# Mutating a minibinder against a Roseobacteraceae thioesterase family protein

The starting design is an 82-residue minibinder that lays its third strand alongside a strand of its target, a thioesterase family protein from Roseobacteraceae.

Target sequence: MKQDLQIGQCHTLTSVAEPSRSAMALASQGEALPDVFATPFMIADMERACAALLDPLLNSNEVSVGARIEVSHTAPTPIGSAVSATATFTEHAGALYWFDVIAQDAAGQIGKGRIARAIVDRATLMSTAGARG

Starting design: MNVAEFAAAERAADEFTFDLNIDGEDYTFILYAFRYNGALVLLLDAYDADGEEIENFDERFDDAIFDRIWAEARRIVREELS

The two are predicted to dock like this:
């Protein structure tokens, strides 16, 4: 990395709970899922907020990858509502960069937890992926 | 993130149930654990003594109790998935 993150440095990503991001839109045939913002999209927003803090600091040969996701999605968000995900850098421990994460909608907090990302060599990652196929 | 693949992995998650007594009340937690693209994903839901899901449980408990809940979840993962 070009430099380290500062503890407490944060980034907020905003989005909208569009119909394509509904739990109902992810349902397998025969599933009856509610028409609310789906957990995988909340997590994707949280991960993107973490990546936004790391990406400017990566060398050209580096990428960040998810290593651990520990979250609760604790309130439903109706389709059409604005949502946000905030990542706050808390710790660099070994190979892992840890972030506290919070998701919110207009009514308040909808999810909370922590995420770890690792920084890996791009060529090594692509070689490892190829060897598995 | 391929969210359709993530959702499929989530549906196939390992489930673990654990109980904690918090301030004299019994709570049940369901831990969902799965891997997606090499990441270990842990999700938690909370239920009260009557079996009702607790909305916003991340706001009901103070930081020390929230940390205690997640410490138990991580302990289970270390014992059951290693």
């Amino acid at each position: 990395m070009k430099q380290d993150l500062q503890i407490g440095q944060c980034h907020t990503l905003t989005s909208v709970a569009e119909p394509s991001r509904s739990a109902m839109a992810l349902a397998s045939q025969g599933e009856a899922l509610p028409d609310v913002f789906a957990t995988p999209f909340m997590i994707a927003d949280m991960e993107r907020a973490c990546a936004a803090l790391l990406d400017p600091l990566l060398n050209s040969n580096e990428v960040s990858v998810g290593a651990r996701i520990e979250v609760s999605h604790t309130a439903p968000t109706p389709i059409g509502s604005a949502v946000s995900a905030t990542a706050t850098f808390t710790e660099h421990a070994g190979a892992l960069y840890w972030f506290d994460v919070i998701a919110q909608d207009a009514a308040g907090q909808i999810g909370k937890g922590r995420i770890a990302r690792a920084i890996v060599d791009r060529a090594t990652l692509m070689s490892t992926a190829g060897a598995r196929g | 993130m391929n969210v359709a693949e993530f959702a499929a992995a989530e549906r196939a998650a390992d489930e673990f149930t654990f109980d904690l007594n918090i301030d004299g009340e019994d709570y049940t937690f369901i831990l969902y654990a799965f891997r997606y693209n090499g990441a270990l994903v842990l999700l938690l839901d909370a239920y009260d003594a009557d079996g009702e899901e607790i909305e916003n449980f991340d706001e009901r408990f103070d930081d020390a109790i929230f940390d205690r809940i997640w410490a138990e979840a991580r302990r289970i993962v270390r014992e059951e998935l290693s």

Binder Leu40, Leu42 and Leu44 pair with target Ala67, Ile69 and Val71 through backbone hydrogen bonds. Near the binder's N-terminus, Met1, Val3 and Phe6 cover a hydrophobic patch formed by target Leu26, Pro40, Phe41, Ile43 and Ala44. The binder loop from Glu55 to Glu59 lies against target Ser72, Thr74, Pro76, Gln109 and Lys112, while the binder's second helix meets target Glu70 and Lys112.

All structures and all changes in binding described here are computed predictions, with no measurement to confirm them. Each mutant is built from the working design, the best one so far, and compared with it.

## M1L

What happens when leucine replaces the binder's first residue, methionine?

Result: Predicted affinity decreases, and Met1 stays. Both side chains rest against target Ala44, so the contacts do not explain the loss. Possibly the flexible, unbranched methionine fits this helical surface better.

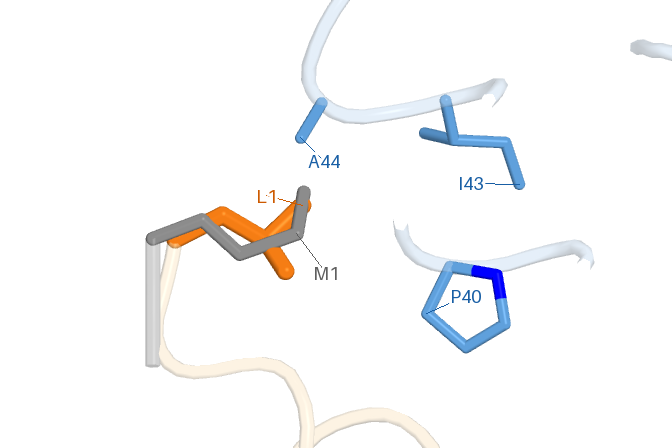
M1L beside target Pro40, Ile43 and Ala44, with the old side chain gray, the new one orange and target residues blue. Throughout, dashed lines are the polar contacts of just the one model drawn; the text counts only contacts that most of the models share.

## L40E

How does the binder fare with glutamate in place of Leu40 on its third strand?

Result: The modelled interaction is about as strong as before, so Leu40 remains. Glutamate keeps the backbone hydrogen bonds to target Ala67 and Ile69, still lies against target Arg68, and adds a salt bridge to it. The cost of stripping water from the charges may cancel their attraction.

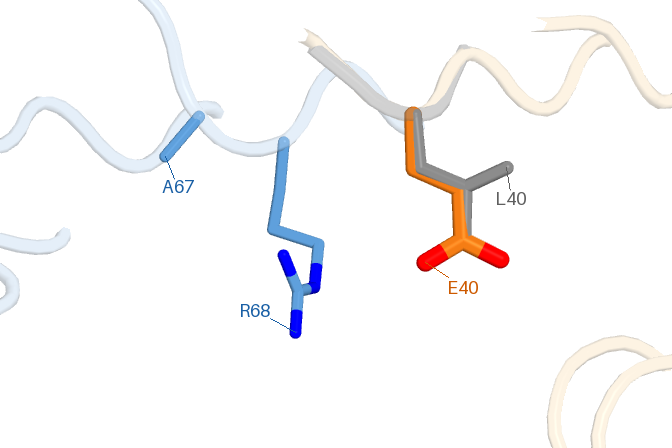
L40E with target Ala67 and Arg68.

## F57T

What follows from exchanging Phe57 in the binder's loop for a small, polar threonine?

Result: Predicted affinity hardly moves, and the mutation is not kept. Phenylalanine touches target Ser72 and Thr74, whereas threonine reaches only Thr74. Neighbouring binder Asp58 loses its hydrogen bonds to target Thr74 and Gln109 and shifts its packing from the former to the latter. The loop seems to tolerate some rearrangement.

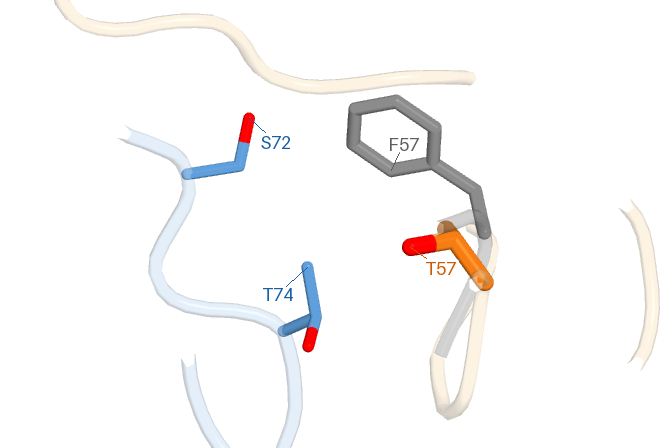
F57T with target Ser72 and Thr74.

## A4R and F57W

What if Ala4 in the binder's first helix becomes arginine while its Phe57 becomes tryptophan?

Result: The modelled interaction gets stronger, and both mutations enter the working design. Alanine has no lasting target contact, but the longer arginine hydrogen-bonds to the backbone of target Ala25 and leans on Leu26. Tryptophan presents a larger ring to the same target Ser72 and Thr74, and binder Asp58 gains a hydrogen bond to that serine.

The gain comes despite the loss of binder Asp63's salt bridge with target Lys112, and of packing by binder Ala39 and Glu55 against target Gly66 and Pro76, respectively. Either mutation, or both, could be responsible.

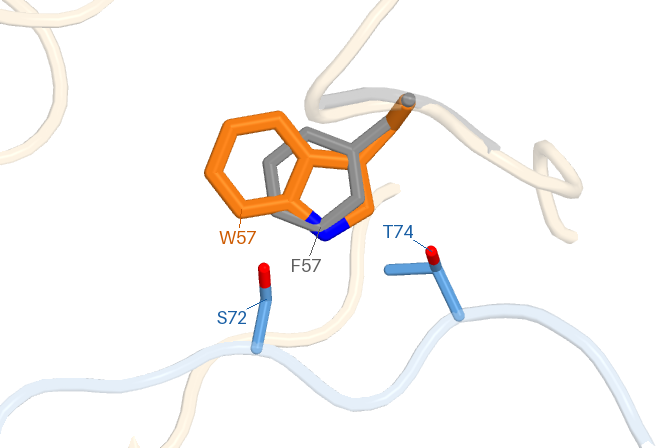
F57W with target Ser72 and Thr74.

## F66Y

Does it matter if Phe66 in the binder's second helix becomes tyrosine?

Result: Predicted affinity increases, and Tyr66 joins the working design. Either ring sits against target Lys112, and no new contact accounts for the gain. One possibility is that a hydroxyl-bearing ring better suits the surroundings of a lysine, whose greasy stem ends in a charge.

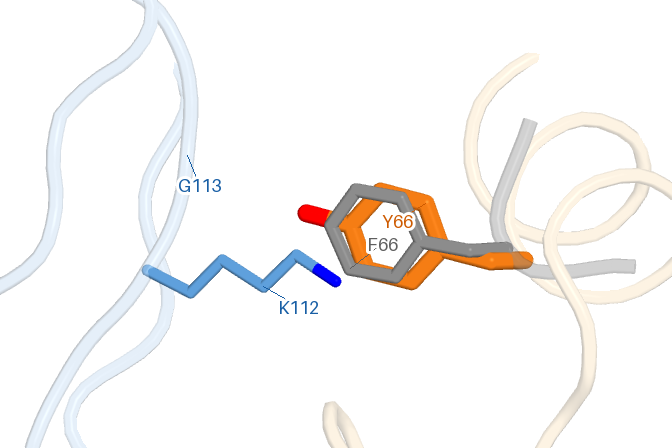
F66Y near target Lys112 and Gly113.

## E59S

What is the effect of shortening the binder's loop residue Glu59 to serine?

Result: This is expected neither to help nor to hurt, so Glu59 stays. Serine only grazes target Gln109, on which glutamate rests, while binder Asp58 settles against target Ser72. The glutamate's contact appears to contribute little.

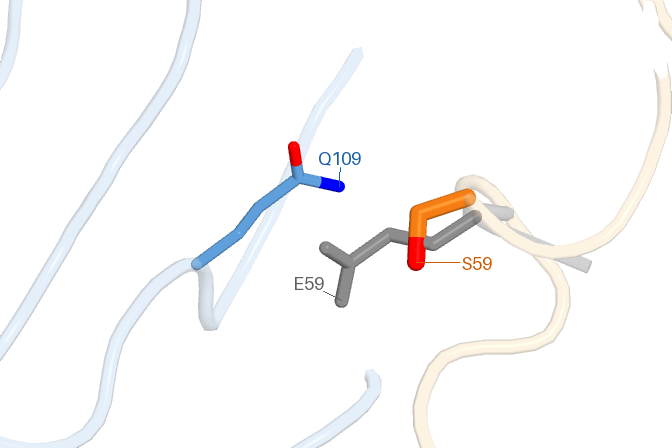
E59S beside target Gln109.

## E55L

How does a hydrophobic leucine do in place of Glu55 in the same binder loop?

Result: Predicted affinity is essentially unchanged, and so Glu55 is retained. In the working design, glutamate lies against target Ala75, whereas leucine merely brushes target Thr74 and Pro76. A hydrophobic side chain probably offers little unless it becomes buried.

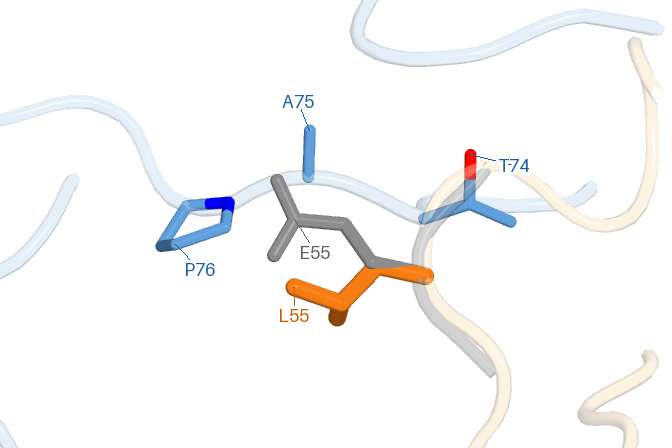
E55L near target Thr74, Ala75 and Pro76.

## V41S and E55Q

What happens with serine for the binder's strand residue Val41 and glutamine for its Glu55?

Result: The modelled interaction holds about level, and neither mutation is adopted. Serine touches target Ile69 as valine does, while glutamine trades target Ala75 for faint contact with Thr74 and Pro76. Binder Phe6, Ala7 and Leu43 gain contacts with target Ile69, Pro40 and Val71, respectively, which may compensate for the smaller strand residue.

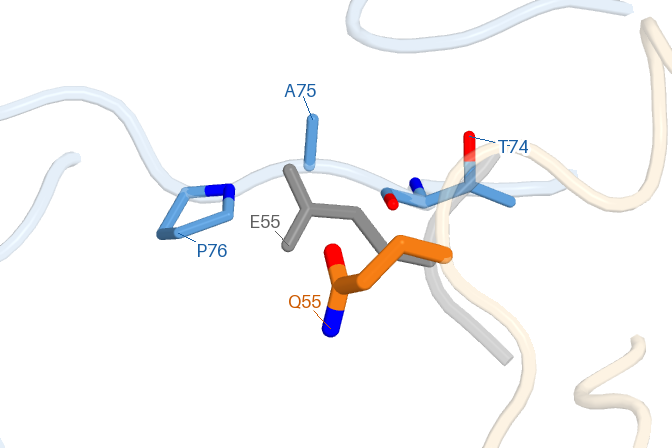
E55Q near target Thr74, Ala75 and Pro76.

## M1K and E59L

How does the binder respond when Met1 becomes lysine and Glu59 becomes leucine?

Result: Predicted affinity decreases sharply, and the mutant is dropped. Lysine loses methionine's contact with target Ala44 and finds no stable partner, while leucine preserves the contact with target Gln109. A charge beside the hydrophobic patch is the likelier culprit, though the mutations are not tested separately.

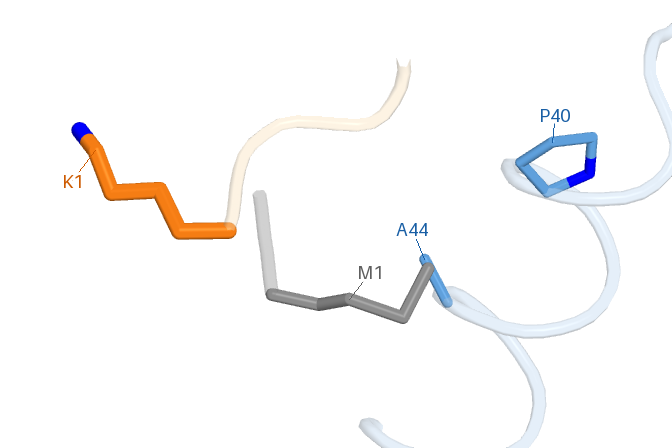
M1K with target Pro40 and Ala44.

## L40M and E59Q

What comes of pairing methionine at binder position 40 with glutamine at position 59?

Result: There is no clear change in predicted affinity, and the working design stands. Methionine retains leucine's backbone pairing and its contact with target Arg68, and glutamine still meets target Gln109. Binder Asp58 gains packing against target Ser72, but binder Leu44 and Asn56 lose hydrogen bonds to target Val71 and Gln109, respectively, and binder Glu55 leaves target Ala75. Lost contacts do not always mean weaker predicted binding.

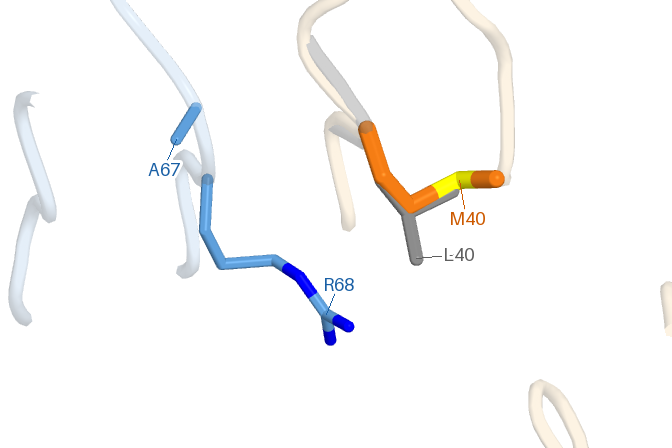
L40M with target Ala67 and Arg68.

## L40I and L44D

What if the binder's third strand takes isoleucine for Leu40 and aspartate for Leu44?

Result: The modelled interaction gets much weaker, so both leucines stay. Both positions keep their backbone hydrogen bonds, isoleucine still meets target Arg68, and only binder Glu55's contact with target Ala75 disappears, so the contacts explain little.

Since position 40 tolerates glutamate and methionine, suspicion falls on Asp44: aspartate forms strands poorly and is costly to bury. A contribution from the branched isoleucine cannot be excluded.

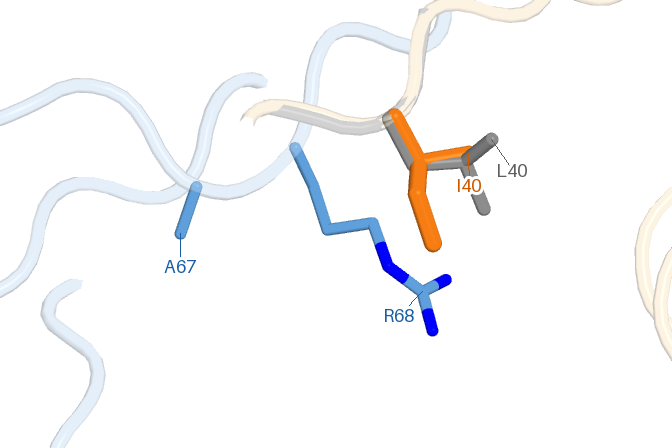
L40I with target Ala67 and Arg68.

## L42I and R74K

How do isoleucine for the binder's strand residue Leu42 and lysine for its helix residue Arg74 fare together?

Result: Predicted affinity stays about the same, and the pair is set aside. Isoleucine keeps the backbone bonds to target Ile69 and Val71 but no longer lies against Glu70. Lysine reproduces arginine's salt bridge with target Glu70, along with its closeness to the like-charged target Arg114, so the electrostatic balance is probably similar.

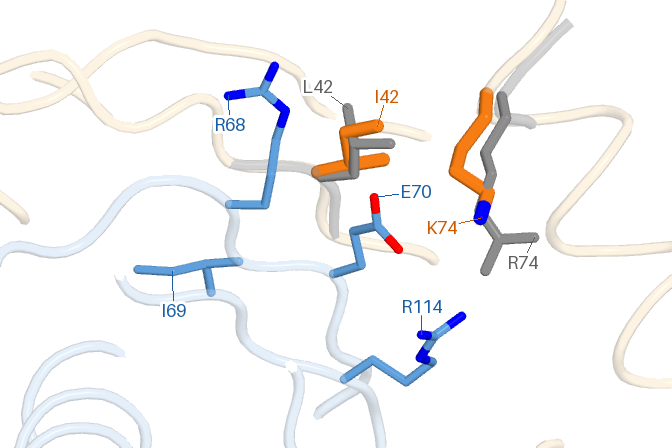
L42I and R74K with target Arg68, Ile69, Glu70 and Arg114.

## R4K

What does exchanging the binder's Arg4 for lysine do?

Result: It makes little difference to the modelled interaction, and Arg4 remains. Lysine lacks arginine's hydrogen bond to the backbone of target Ala25 and only skims that residue and Leu26. This suggests that the hydrogen bond is dispensable.

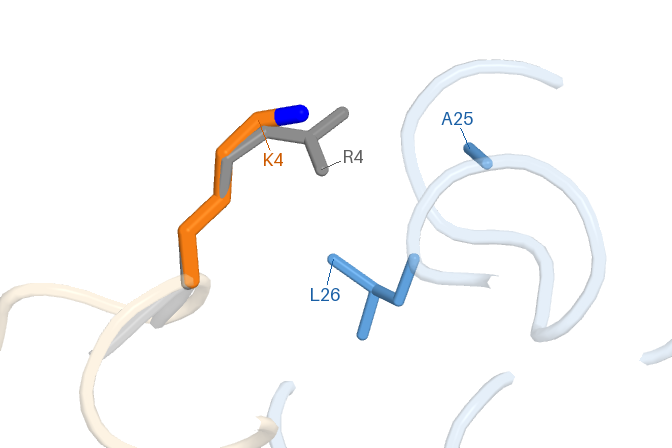
R4K beside target Ala25 and Leu26.

## V3A

What happens when Val3 in the binder's first helix is trimmed to alanine?

Result: Predicted affinity holds steady, and Val3 is retained. Alanine loses target Pro40 but still reaches Leu26 and Phe41, which may be enough here. Binder Glu55 also parts from target Ala75.

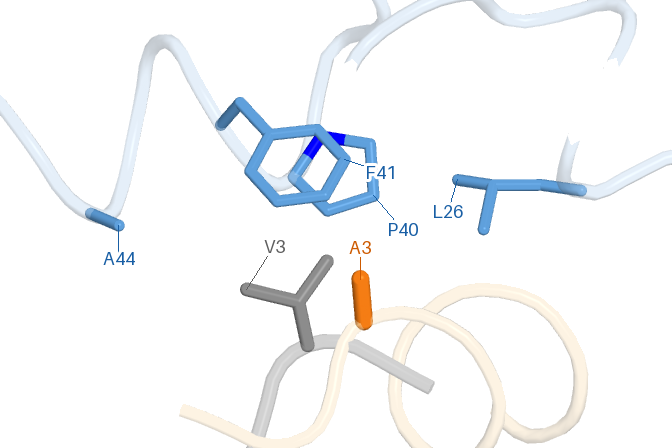
V3A among target Leu26, Pro40, Phe41 and Ala44.

## M1I and W57T

How does the binder fare with isoleucine for Met1 and threonine for Trp57?

Result: The pair is expected to hurt considerably and is rejected. Isoleucine touches target Ile43 and Glu47 as well as Ala44, while threonine loses target Ser72 and scarcely reaches Thr74. Binder Asn56 loses its hydrogen bonds to target Thr74 and Gln109, and binder Glu55 leaves target Ala75, although binder Leu44 gains a backbone hydrogen bond to target Ser72.

A poor fit at position 1, a loosened loop, or both could be to blame. Threonine was tolerated in place of Phe57, but here it replaces tryptophan in a different background.

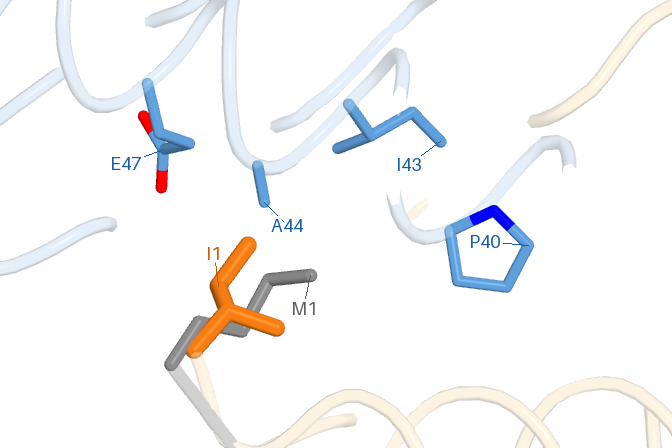
M1I among target Pro40, Ile43, Ala44 and Glu47.

## I30V and E59R

What follows when Ile30 in the binder's second strand becomes valine and its Glu59 becomes arginine?

Result: The modelled interaction is comparable, and neither mutation is kept. Position 30 has no lasting target contact either way, and arginine meets target Gln109 despite the reversed charge. Binder Asn56 again loses its hydrogen bonds, perhaps offset as binder Glu55 swaps target Ala75 for a backbone hydrogen bond to Thr74 and binder Asp58 settles against target Ser72.

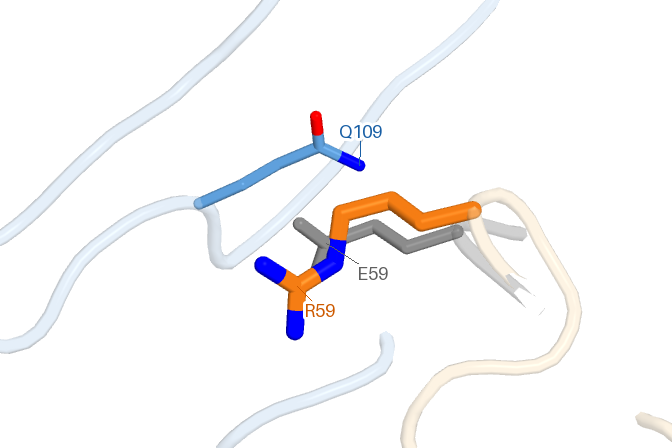
E59R beside target Gln109.

## E55M

Does methionine in place of the binder's Glu55 change anything?

Result: No appreciable shift in affinity is predicted, so Glu55 stays. Methionine keeps the contact with target Ala75 and adds Thr74, but extra packing at this end of the loop seems to be worth little.

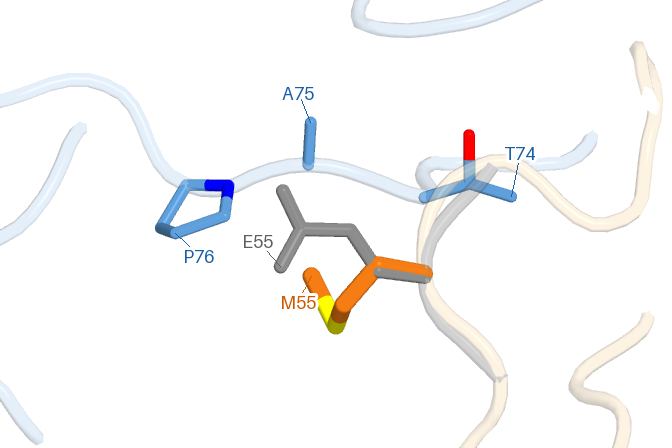
E55M near target Thr74, Ala75 and Pro76.

## R11N

What if Arg11 in the binder's first helix becomes the shorter, neutral asparagine?

Result: Predicted affinity is much the same, and Arg11 remains. In the working design, arginine hydrogen-bonds to the backbone of target Leu26, whereas asparagine makes no persistent contact. Water may readily replace that bond.

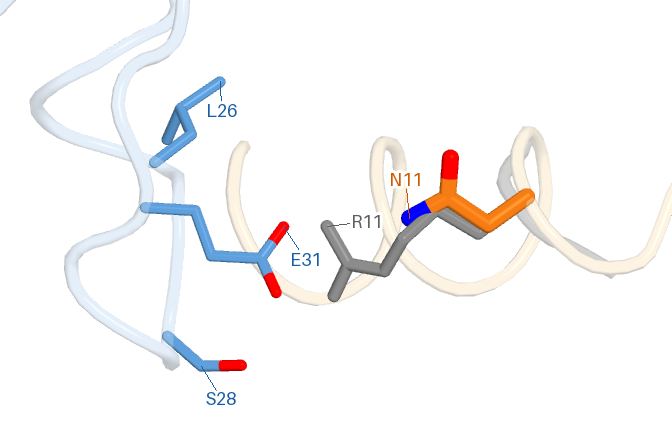
R11N near target Leu26, Ser28 and Glu31.

## V3P

How does proline do in place of the binder's Val3?

Result: The modelled interaction gets neither stronger nor weaker to any clear degree, and Val3 stays. Like alanine, proline keeps target Leu26 and Phe41 and loses Pro40. Proline often disrupts helices but is commonly accepted in their first turn, which may explain the tolerance.

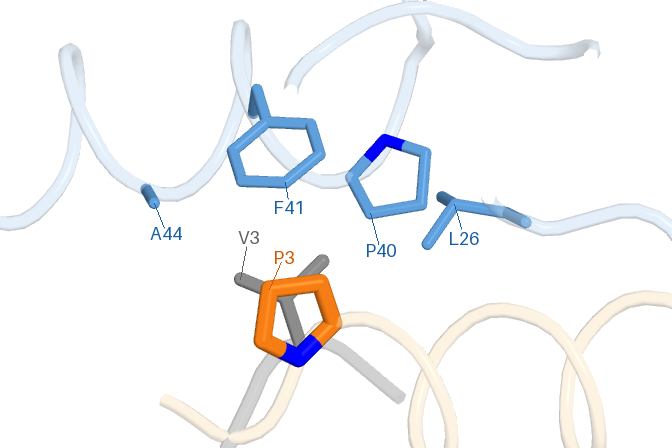
V3P among target Leu26, Pro40, Phe41 and Ala44.

## The final design and what this target wants

The best design carries A4R, F57W and F66Y. Its predicted affinity is higher than that of the starting design, and its interface is modelled with confidence.

Final design: MNVREFAAAERAADEFTFDLNIDGEDYTFILYAFRYNGALVLLLDAYDADGEEIENWDERFDDAIYDRIWAEARRIVREELS

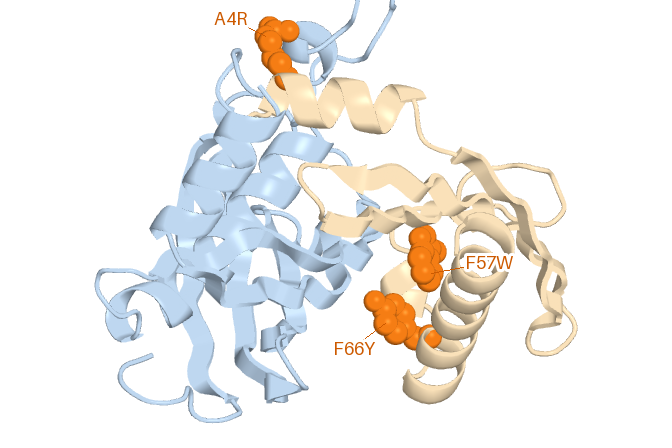
The final complex, with the target pale blue, the binder pale orange and the side chains of A4R, F57W and F66Y as orange spheres.

The predictions favor a binder strand, positions 40 to 44, paired with target Ala67, Ile69 and Val71. Its side chains allow some variation, but Leu44 is best left hydrophobic, since the mutant combining aspartate there with Ile40 fares far worse.

At the target's hydrophobic patch, they favor binder Met1, alongside Phe6 and a compact nonpolar residue at position 3. Every mutant replacing Met1 has lower predicted affinity, so branched or charged residues there are best avoided, although only leucine is tested alone.

They also favor binder Tyr66 against target Lys112, the one gain traced to a single mutation, and binder Trp57 over target Ser72 and Thr74, together with arginine or lysine at binder position 4. Binder positions 11, 55 and 59 accept varied chemistry with little predicted effect, and an added salt bridge to target Arg68 brings no predicted benefit.